# Design review: a minibinder for a Mastigocoleus DUF1830 protein

The target was a DUF1830 domain-containing protein from Mastigocoleus, and the sequence used may be one domain of it.

Target sequence: MTQKFQAGQIVYLQEGDTRLYAEVIQVVASRQLCWVRPLFLEVKSGDEEPQITGLQEAFDLLWSISLFYPALDVEVINSICQISQEGSKSEMTPSICKQKLNEFIHRVWQSQKNANLSDEK

Starting 93-residue helical minibinder: SSKYLKRLAESVISLLTQVILFAEEDEEKYEEDIEEAYKIIYKLLKRNGISEKITEEVIKKLKEFVKRDDFDAILKNADEFANELKPILEKAQ

The two are predicted to dock like this:
């Protein structure tokens, strides 16, 4: 069963201990691609409290639709509220947020390359 | 406004480079994914009020990047590539 998302739906992609939550802008079903707008990163390590990084001013992404899962509304609402509260006290700048997003993208890319190399054996 | 145009340029570069992250090793599918990226970028620019003429200049510039550079290099040096797009986008103001 192929996953189907709609514009405005919140989805996530997980790599390691990090989830990227994003809003679907458009699904490109003919190419199995999903155009998304990042909302935040969630880092959850073991039993520790998750760390949330807001990405409201970050750039859009175009990724394979198969990597995304639907997000629960309660997960998104609580995290957005936390980001709003921390935004008034945080030293996180748009540049730092973009850097964190780029680092996540690089980790996802490296993970896909390593999987491809293993499959070729 | 200058900040806005830089963010728009960064989104353009990001959309272009995402194909490599999830492209299969099939060369034909890779080329189709690149063309789809150009279509999405066209829509992004249209949604941001960029004229047809300027949008075509941006797409032409992106095709030049693809011919000369590895997508991995574009992703790692995104600020430099975005700065090359900025003068083109500034014509839209």
């Amino acid at each position: 069963m192929t996953q189907k998302f709609q514009a405005g739906q919140i989805v996530y992609l997980q790599e390691g201990d990090t989830r990227l939550y994003a809003e679907v802008i458009q699904v490109v079903a003919s190419r199995q691609l999903c155009w998304v707008r990042p909302l935040f990163l969630e880092v959850k390590s073991g039993d520790e409290e998750p760390q949330i990084t807001g990405l409201q001013e970050a750039f859009d992404l175009l990724w394979s639709i198969s990597l995304f899962y639907p997000a629960l509304d309660v997960e998104v609402i609580n995290s957005i509220c936390q980001i709003s509260q921390e935004g008034s006290k945080s030293e996180m700048t748009p540049s730092i947020c973009k850097q964190k997003l780029n680092e996540f993208i690089h980790r996802v890319w490296q993970s896909q390359k390593n999987a491809n190399l293993s499959d070729e054996k | 406004s200058s900040k806005y145009l830089k963010r728009l340029a960064e989104s353009v570069i990001s959309l272009l480079t995402q194909v490599i992250l999830f492209a299969e090793e099939d060369e034909e599918k890779y080329e189709e994914d690149i063309e789809e990226a150009y279509k999405i970028i066209y829509k992004l620019l249209k949604r941001n009020g960029i004229s047809e003429k300027i949008t075509e200049e941006v797409i032409k510039k992106l095709k030049e990047f693809v011919k000369r550079d590895d997508f991995d290099a574009i992703l790692k040096n995104a600020d430099e590539f975005a700065n090359e797009l900025k003068p083109i986008l500034e014509k839209a103001q």

The target site spanned strands carrying Leu33, Trp35 and Leu61 to Trp63, loops including Arg31 and Gln56 to Asp60, and helical residues such as Lys98 and Trp109.

All structures and binding effects described here were computed, and none was measured. Each variant was made from the baseline, meaning the best design up to that point, and compared with it.

## 1. I20V

I20V left the predicted binding about the same. It trimmed a methyl group from a side chain in binder helix 1, but neither version could be placed on the target reliably, so there were no contacts to interpret. The starting design remained the baseline.

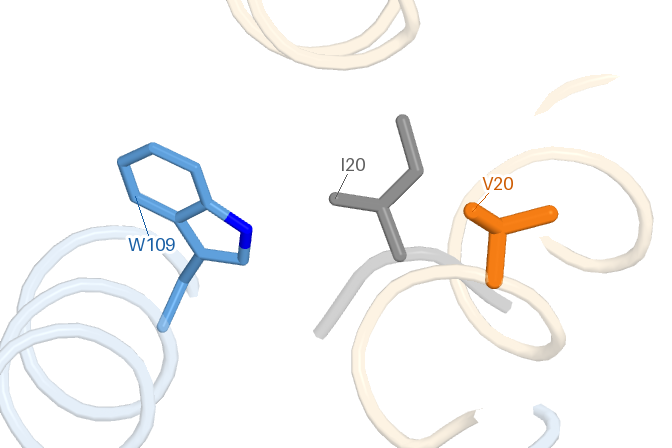
Binder mutation I20V near target Trp109, with the old side chain gray, the new one orange and target residues blue. The close-ups each come from a single predicted structure, whose polar contacts are dashed; some don't hold up in repeat predictions, and the text doesn't count them.

## 2. V19P and N48E

With V19P and N48E, the modelled interaction got far stronger. The binder now had a credible placement, with Pro19 in helix 1 resting against target Leu62, while Glu48 in helix 2 made no consistent contact. Proline's compact, nonpolar ring could suit a leucine surface, and it may also have reshaped the helix. Neither mutation was tested alone, so the credit could not be divided. Both were carried forward.

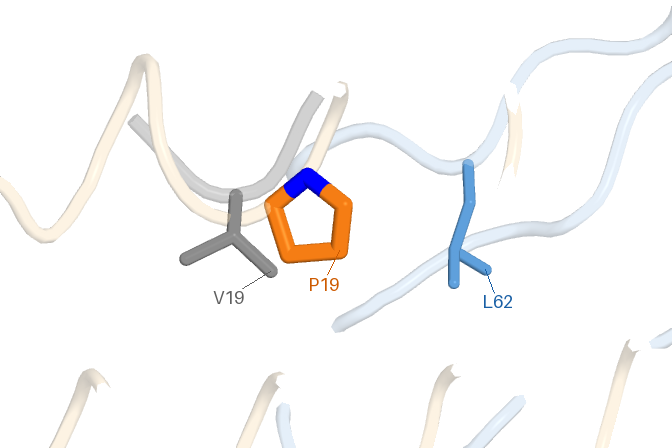
Binder mutation V19P beside target Leu62.

## 3. R7P and S11D

The variant combining R7P and S11D in helix 1 was inferior by the score. Binder Arg7 had lain against target Glu57 and hydrogen-bonded to the backbone of target Ala58, despite sitting near the positive target Arg37. Pro7 only grazed Glu57.

Binder Ser11 had contacted target Asp60 and hydrogen-bonded to its backbone. Asp11 lost that bond and set one negative charge beside another. Either mutation could have caused the decline, and neither was kept.

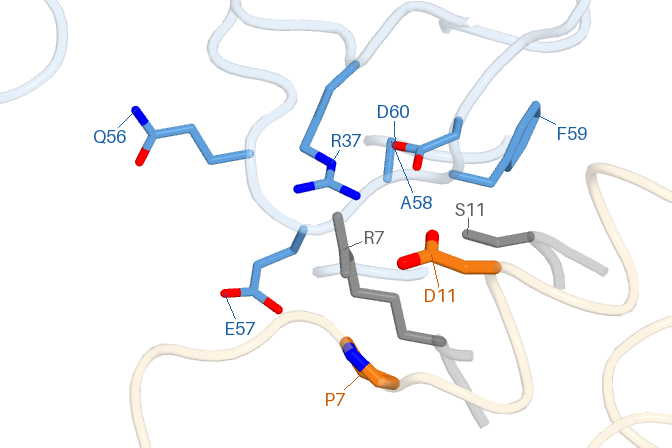
Binder mutations R7P and S11D beside target Arg37 and Gln56 to Asp60.

## 4. Q18G

Q18G was expected to be a far stronger binder. Gln18 in helix 1 had pressed against target Leu61, Leu62 and Trp63 and hydrogen-bonded to Trp63, whereas glycine just brushed the latter two. Elsewhere, binder Leu21 gained contact with target Trp63, binder Arg7 was no longer close to target Arg37, and binder Ser11 lost its packing against target Asp60.

Removing the side chain probably let the helix settle better against the target strand, so a residue rich in contacts may have been an obstruction. This variant became the baseline.

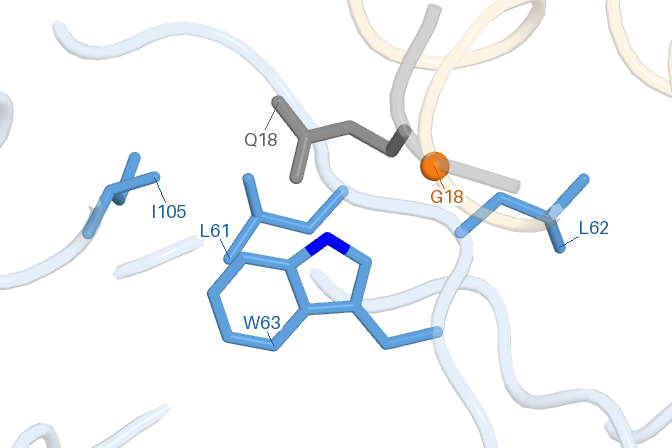
Binder mutation Q18G with target Leu61, Leu62, Trp63 and Ile105.

## 5. E24K

E24K made no appreciable difference to the modelled interaction. Glu24, in the binder loop after helix 1, had no lasting partner, while lysine reached target Asn116. That extra contact apparently offered little, and the mutation was dropped.

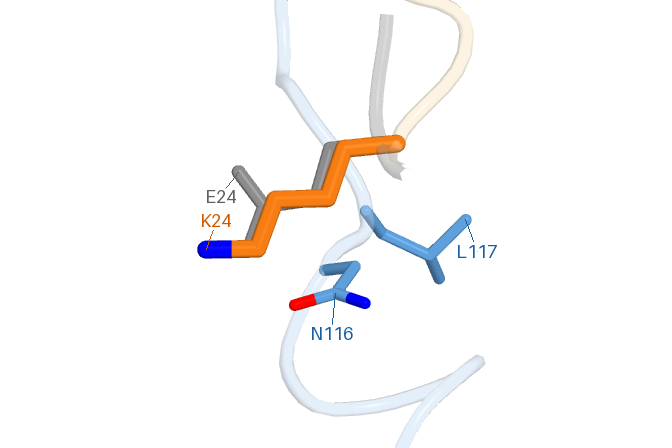
Binder mutation E24K near target Asn116 and Leu117.

## 6. K6E and E10D

Together, K6E and E10D in helix 1 were superior by the score. Binder position 6 did not engage the target as either residue. Like the glutamate before it, binder Asp10 lay against target Phe59 and Lys98 and formed a salt bridge with the lysine. Binder Asp79 in helix 5 gained a salt bridge to that same lysine, while binder Ser11 lost contact with target Phe59.

The shorter acid may have let Lys98 be shared, or the added negative charge may have favored its approach. The effects were not separated, and both mutations joined the baseline.

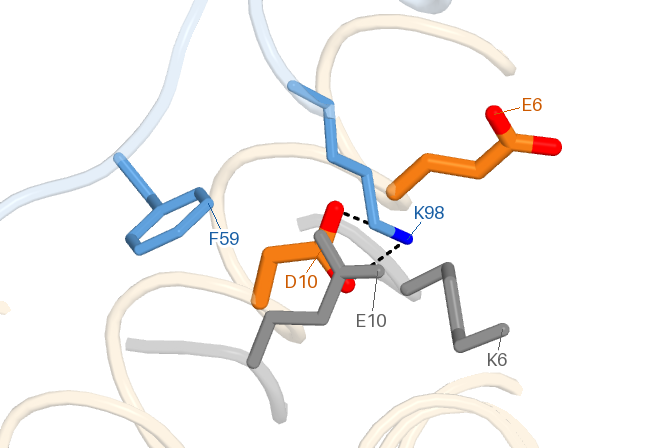
Binder mutations K6E and E10D with target Phe59 and Lys98.

## 7. E32P

Predicted binding held roughly level with E32P. Glu32 in binder helix 2 had formed a salt bridge with target Arg31, and proline kept the contact without the charge pairing. Binder Leu15 also lost contact with target Trp35. The bridge seemed dispensable, perhaps because other acidic binder residues lay nearby. The baseline was unchanged.

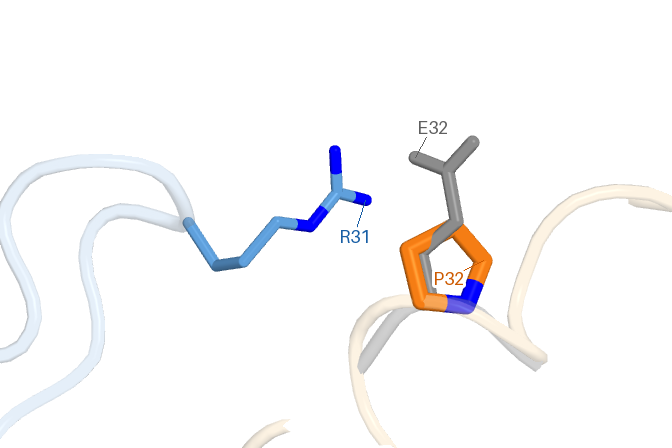
Binder mutation E32P beside target Arg31.

## 8. S11T and P87D

The modelled interaction got far weaker with S11T and P87D. Thr11 in binder helix 1 preserved serine's hydrogen bond to the backbone of target Asp60 and added packing against that residue. Binder position 87 in helix 5 stayed clear of the target. Elsewhere, binder Pro19 lost target Leu33, and binder Lys43 lost target Trp35.

Threonine's extra methyl group may have shifted a closely fitted helix, although an effect of Asp87 on the binder's fold could not be excluded. Both mutations were discarded.

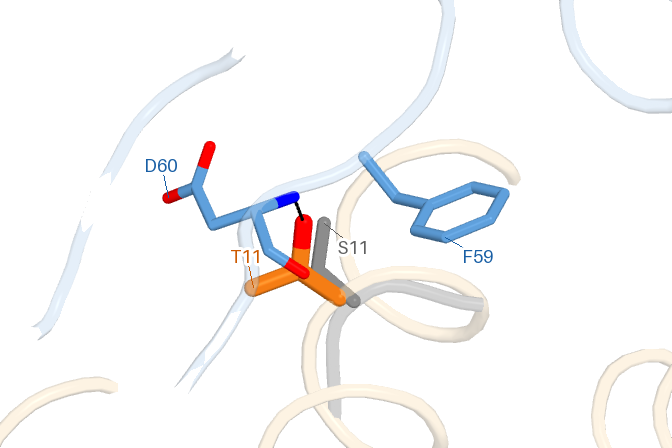
Binder mutation S11T beside target Phe59 and Asp60.

## 9. S14I and K43S

A variant carrying S14I and K43S was far inferior by the score. Ile14 in binder helix 1 still met target Phe59 but lacked the hydroxyl for serine's hydrogen bond to the backbone of target Asp60. In binder helix 2, Lys43 had lain against target Gln26 and Trp35 and hydrogen-bonded to Gln26, while Ser43 scarcely reached either.

Binder Leu15 lost target Trp35, and binder Pro19 lost target Leu33 and Leu62. A new contact between binder Leu75 and target Trp109 evidently did not compensate, and the pair was dropped.

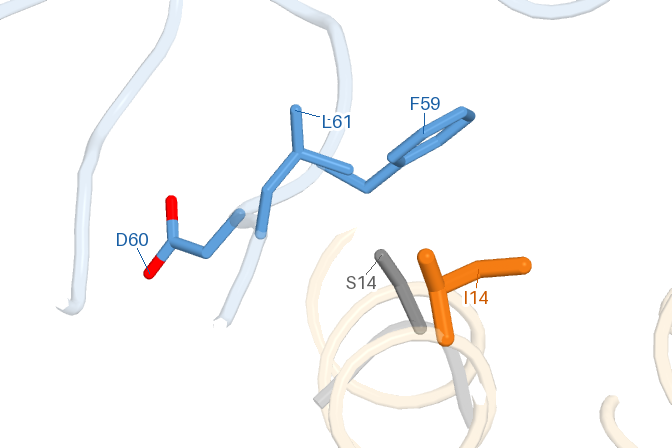
Binder mutation S14I with target Phe59, Asp60 and Leu61.

## 10. S14I

S14I alone was expected to be a far weaker binder. The hydrogen bond to target Asp60 vanished again, as did the same contacts of binder Leu15 and Pro19. Binder Thr17 gained a hydrogen bond to target Trp63, binder Phe22 met target Ser64, and binder Lys29 came near the similarly charged target Arg31.

This mutation was therefore sufficient for a large loss without K43S. The bulky, branched side chain probably both removed a polar anchor and displaced the helix. Ser14 stayed in the baseline.

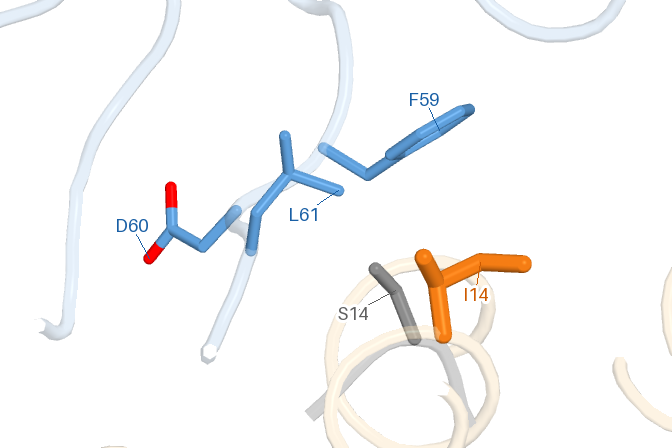
Binder mutation S14I next to target Phe59, Asp60 and Leu61.

## 11. K61Q and D70S

K61Q and D70S gave a design comparable by the score. They removed charges from binder helix 3 and a binder loop, respectively, at positions with no persistent target contact before or after. Neither was retained.

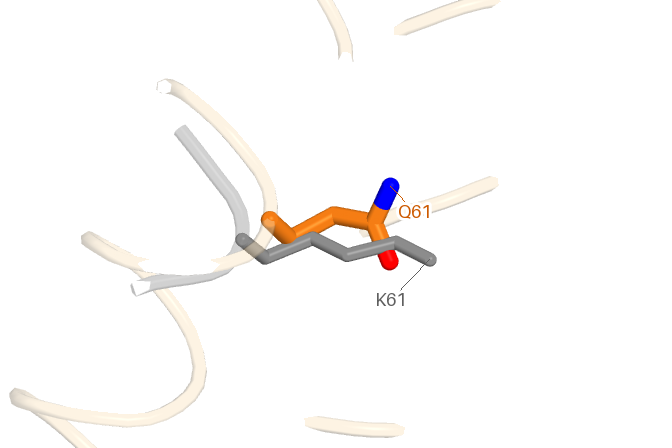
Binder mutation K61Q, with no target residue close enough to draw.

## 12. L21P and F71T

The modelled interaction was essentially unchanged by L21P and F71T. Pro21 in binder helix 1 kept leucine's contact with target Trp109, suggesting that a smaller nonpolar group sufficed. Binder position 71 in helix 4 remained outside the interface. Binder Leu75 gained contact with target Trp109, while binder Lys29 approached the positive target Arg31. The baseline stood.

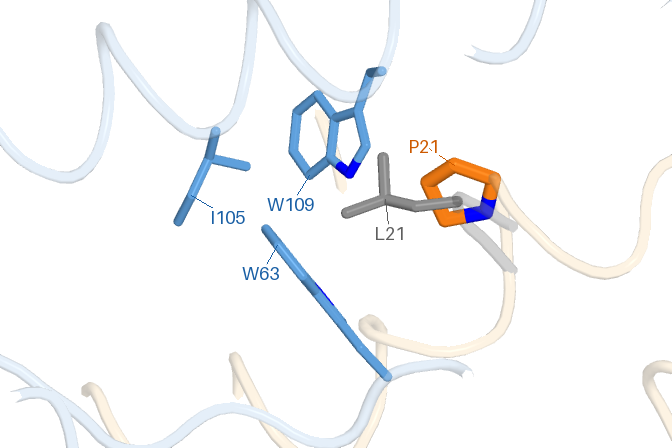
Binder mutation L21P with target Trp63, Ile105 and Trp109.

## 13. L5Y and K91A

With L5Y and K91A, the binder was expected to perform much as before. Neither position, in binder helices 1 and 5 respectively, engaged the target with its old or new side chain, which probably explained the indifference. The mutations were not kept.

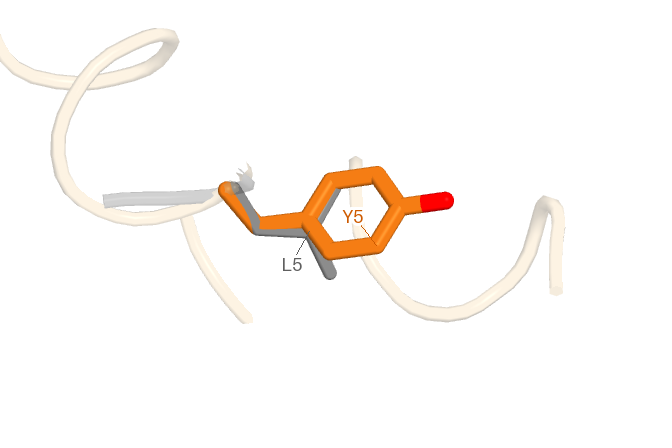
Binder mutation L5Y, with no target residue within drawing range.

## 14. E24I and K43L

E24I with K43L was about equal to the baseline by the score. Binder Ile24 reached target Asn116, as lysine had, again with no evident benefit. Binder Leu43 lost the hydrogen bond to target Gln26 and only skimmed that residue and target Trp35. Binder Arg47, a turn along helix 2, picked up a hydrogen bond to Gln26 and may have covered the loss. Neither mutation was adopted.

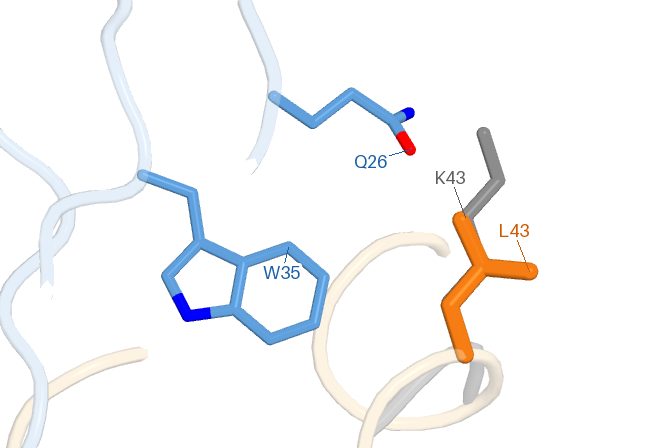
Binder mutation K43L beside target Gln26 and Trp35.

## 15. E25D and E36Q

E25D and E36Q produced no clear shift in predicted binding. In the binder loop, Glu25 had lacked a regular partner, whereas Asp25 lay near the negative target Glu120. Gln36 in binder helix 2 preserved glutamate's contacts with target Val28 and Arg31, suggesting that charge was unnecessary there. Binder Pro19 lost target Leu33 and binder Phe22 lost target Val108 without apparent cost. The baseline was retained.

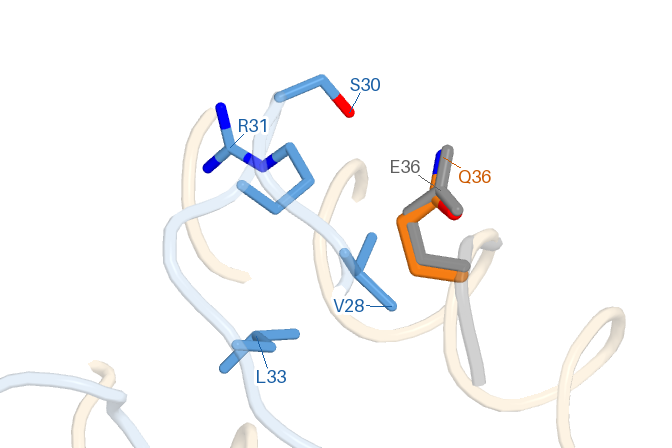
Binder mutation E36Q with target Val28, Ser30, Arg31 and Leu33.

## 16. K3L

K3L left the modelled interaction about as strong as before. At the start of binder helix 1, both lysine and leucine rested against target Pro94. A stretch of hydrocarbon seemed adequate with or without a charge, and the mutation was not carried forward.

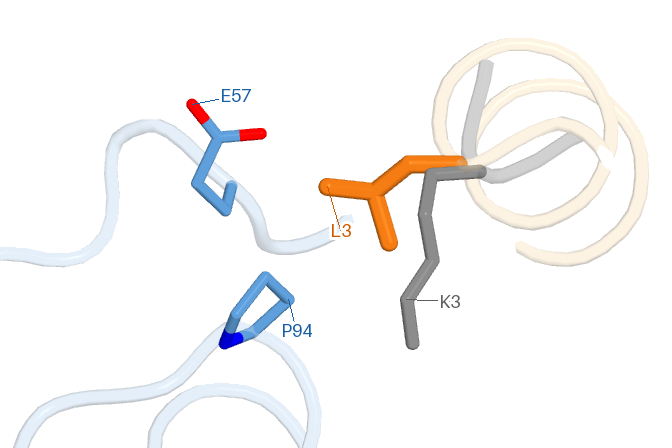
Binder mutation K3L near target Glu57 and Pro94.

## 17. S11I and P19M

S11I and P19M, both in helix 1, yielded what was expected to be a far weaker binder. Binder Ser11 had hydrogen-bonded to the backbone of target Asp60, and binder Pro19 had nestled against target Leu33 and Leu62. After the mutations, the binder could no longer be placed reliably. Larger side chains may have crowded both spots, but their individual effects were unresolved. Both were rejected.

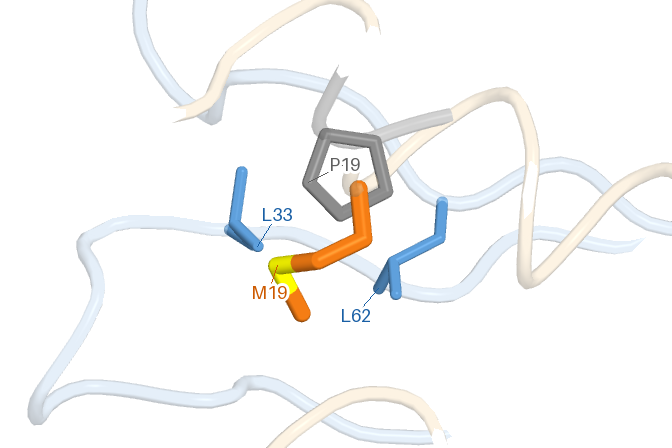
Binder mutation P19M with target Leu33 and Leu62.

## The resulting design

The best design overall was variant 6, carrying K6E, E10D, Q18G, V19P and N48E. It was far superior to the start by the score, with a confidently predicted interface.

Final sequence: SSKYLERLADSVISLLTGPILFAEEDEEKYEEDIEEAYKIIYKLLKREGISEKITEEVIKKLKEFVKRDDFDAILKNADEFANELKPILEKAQ

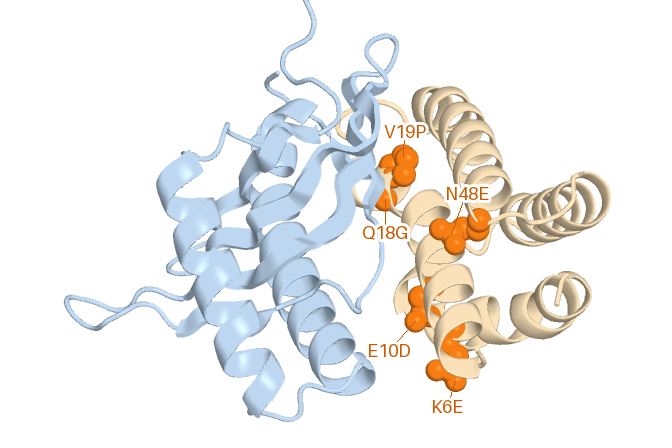
The final complex, with the target pale blue, the binder pale orange and side chains that differ from the start shown as orange spheres.

## What this target wants

The predictions favored a close fit of binder helix 1 along target Phe59 to Trp63. The clearest single-mutation evidence supported glycine at binder position 18 and serine at 14, whose small polar side chain bonded to the backbone of target Asp60. Binder Ser11 and Pro19 also looked worth preserving, although they were only changed alongside other residues.

Nonpolar binder residues covered the neighboring surface: Leu15 and Ile40 met target Trp35 and Leu62, Pro19 met target Leu33 and Leu62, Leu21 met target Trp109, and Phe22 met target Trp63, Leu67 and Val108. Of these, Leu15, Phe22 and Ile40 were never mutated, so their ideal side chains remained unknown.

The favored design paired target Lys98 with acids at binder positions 10 and 79. Helix 2's contacts with target Arg31 and Gln26 were more forgiving, and changes at binder positions 3 and 24 brought no predicted gain. Above all, the predictions argued against extra bulk at binder positions 14 and 18 and, less certainly, against bulk at 11 and 19 or a negative charge facing target Asp60.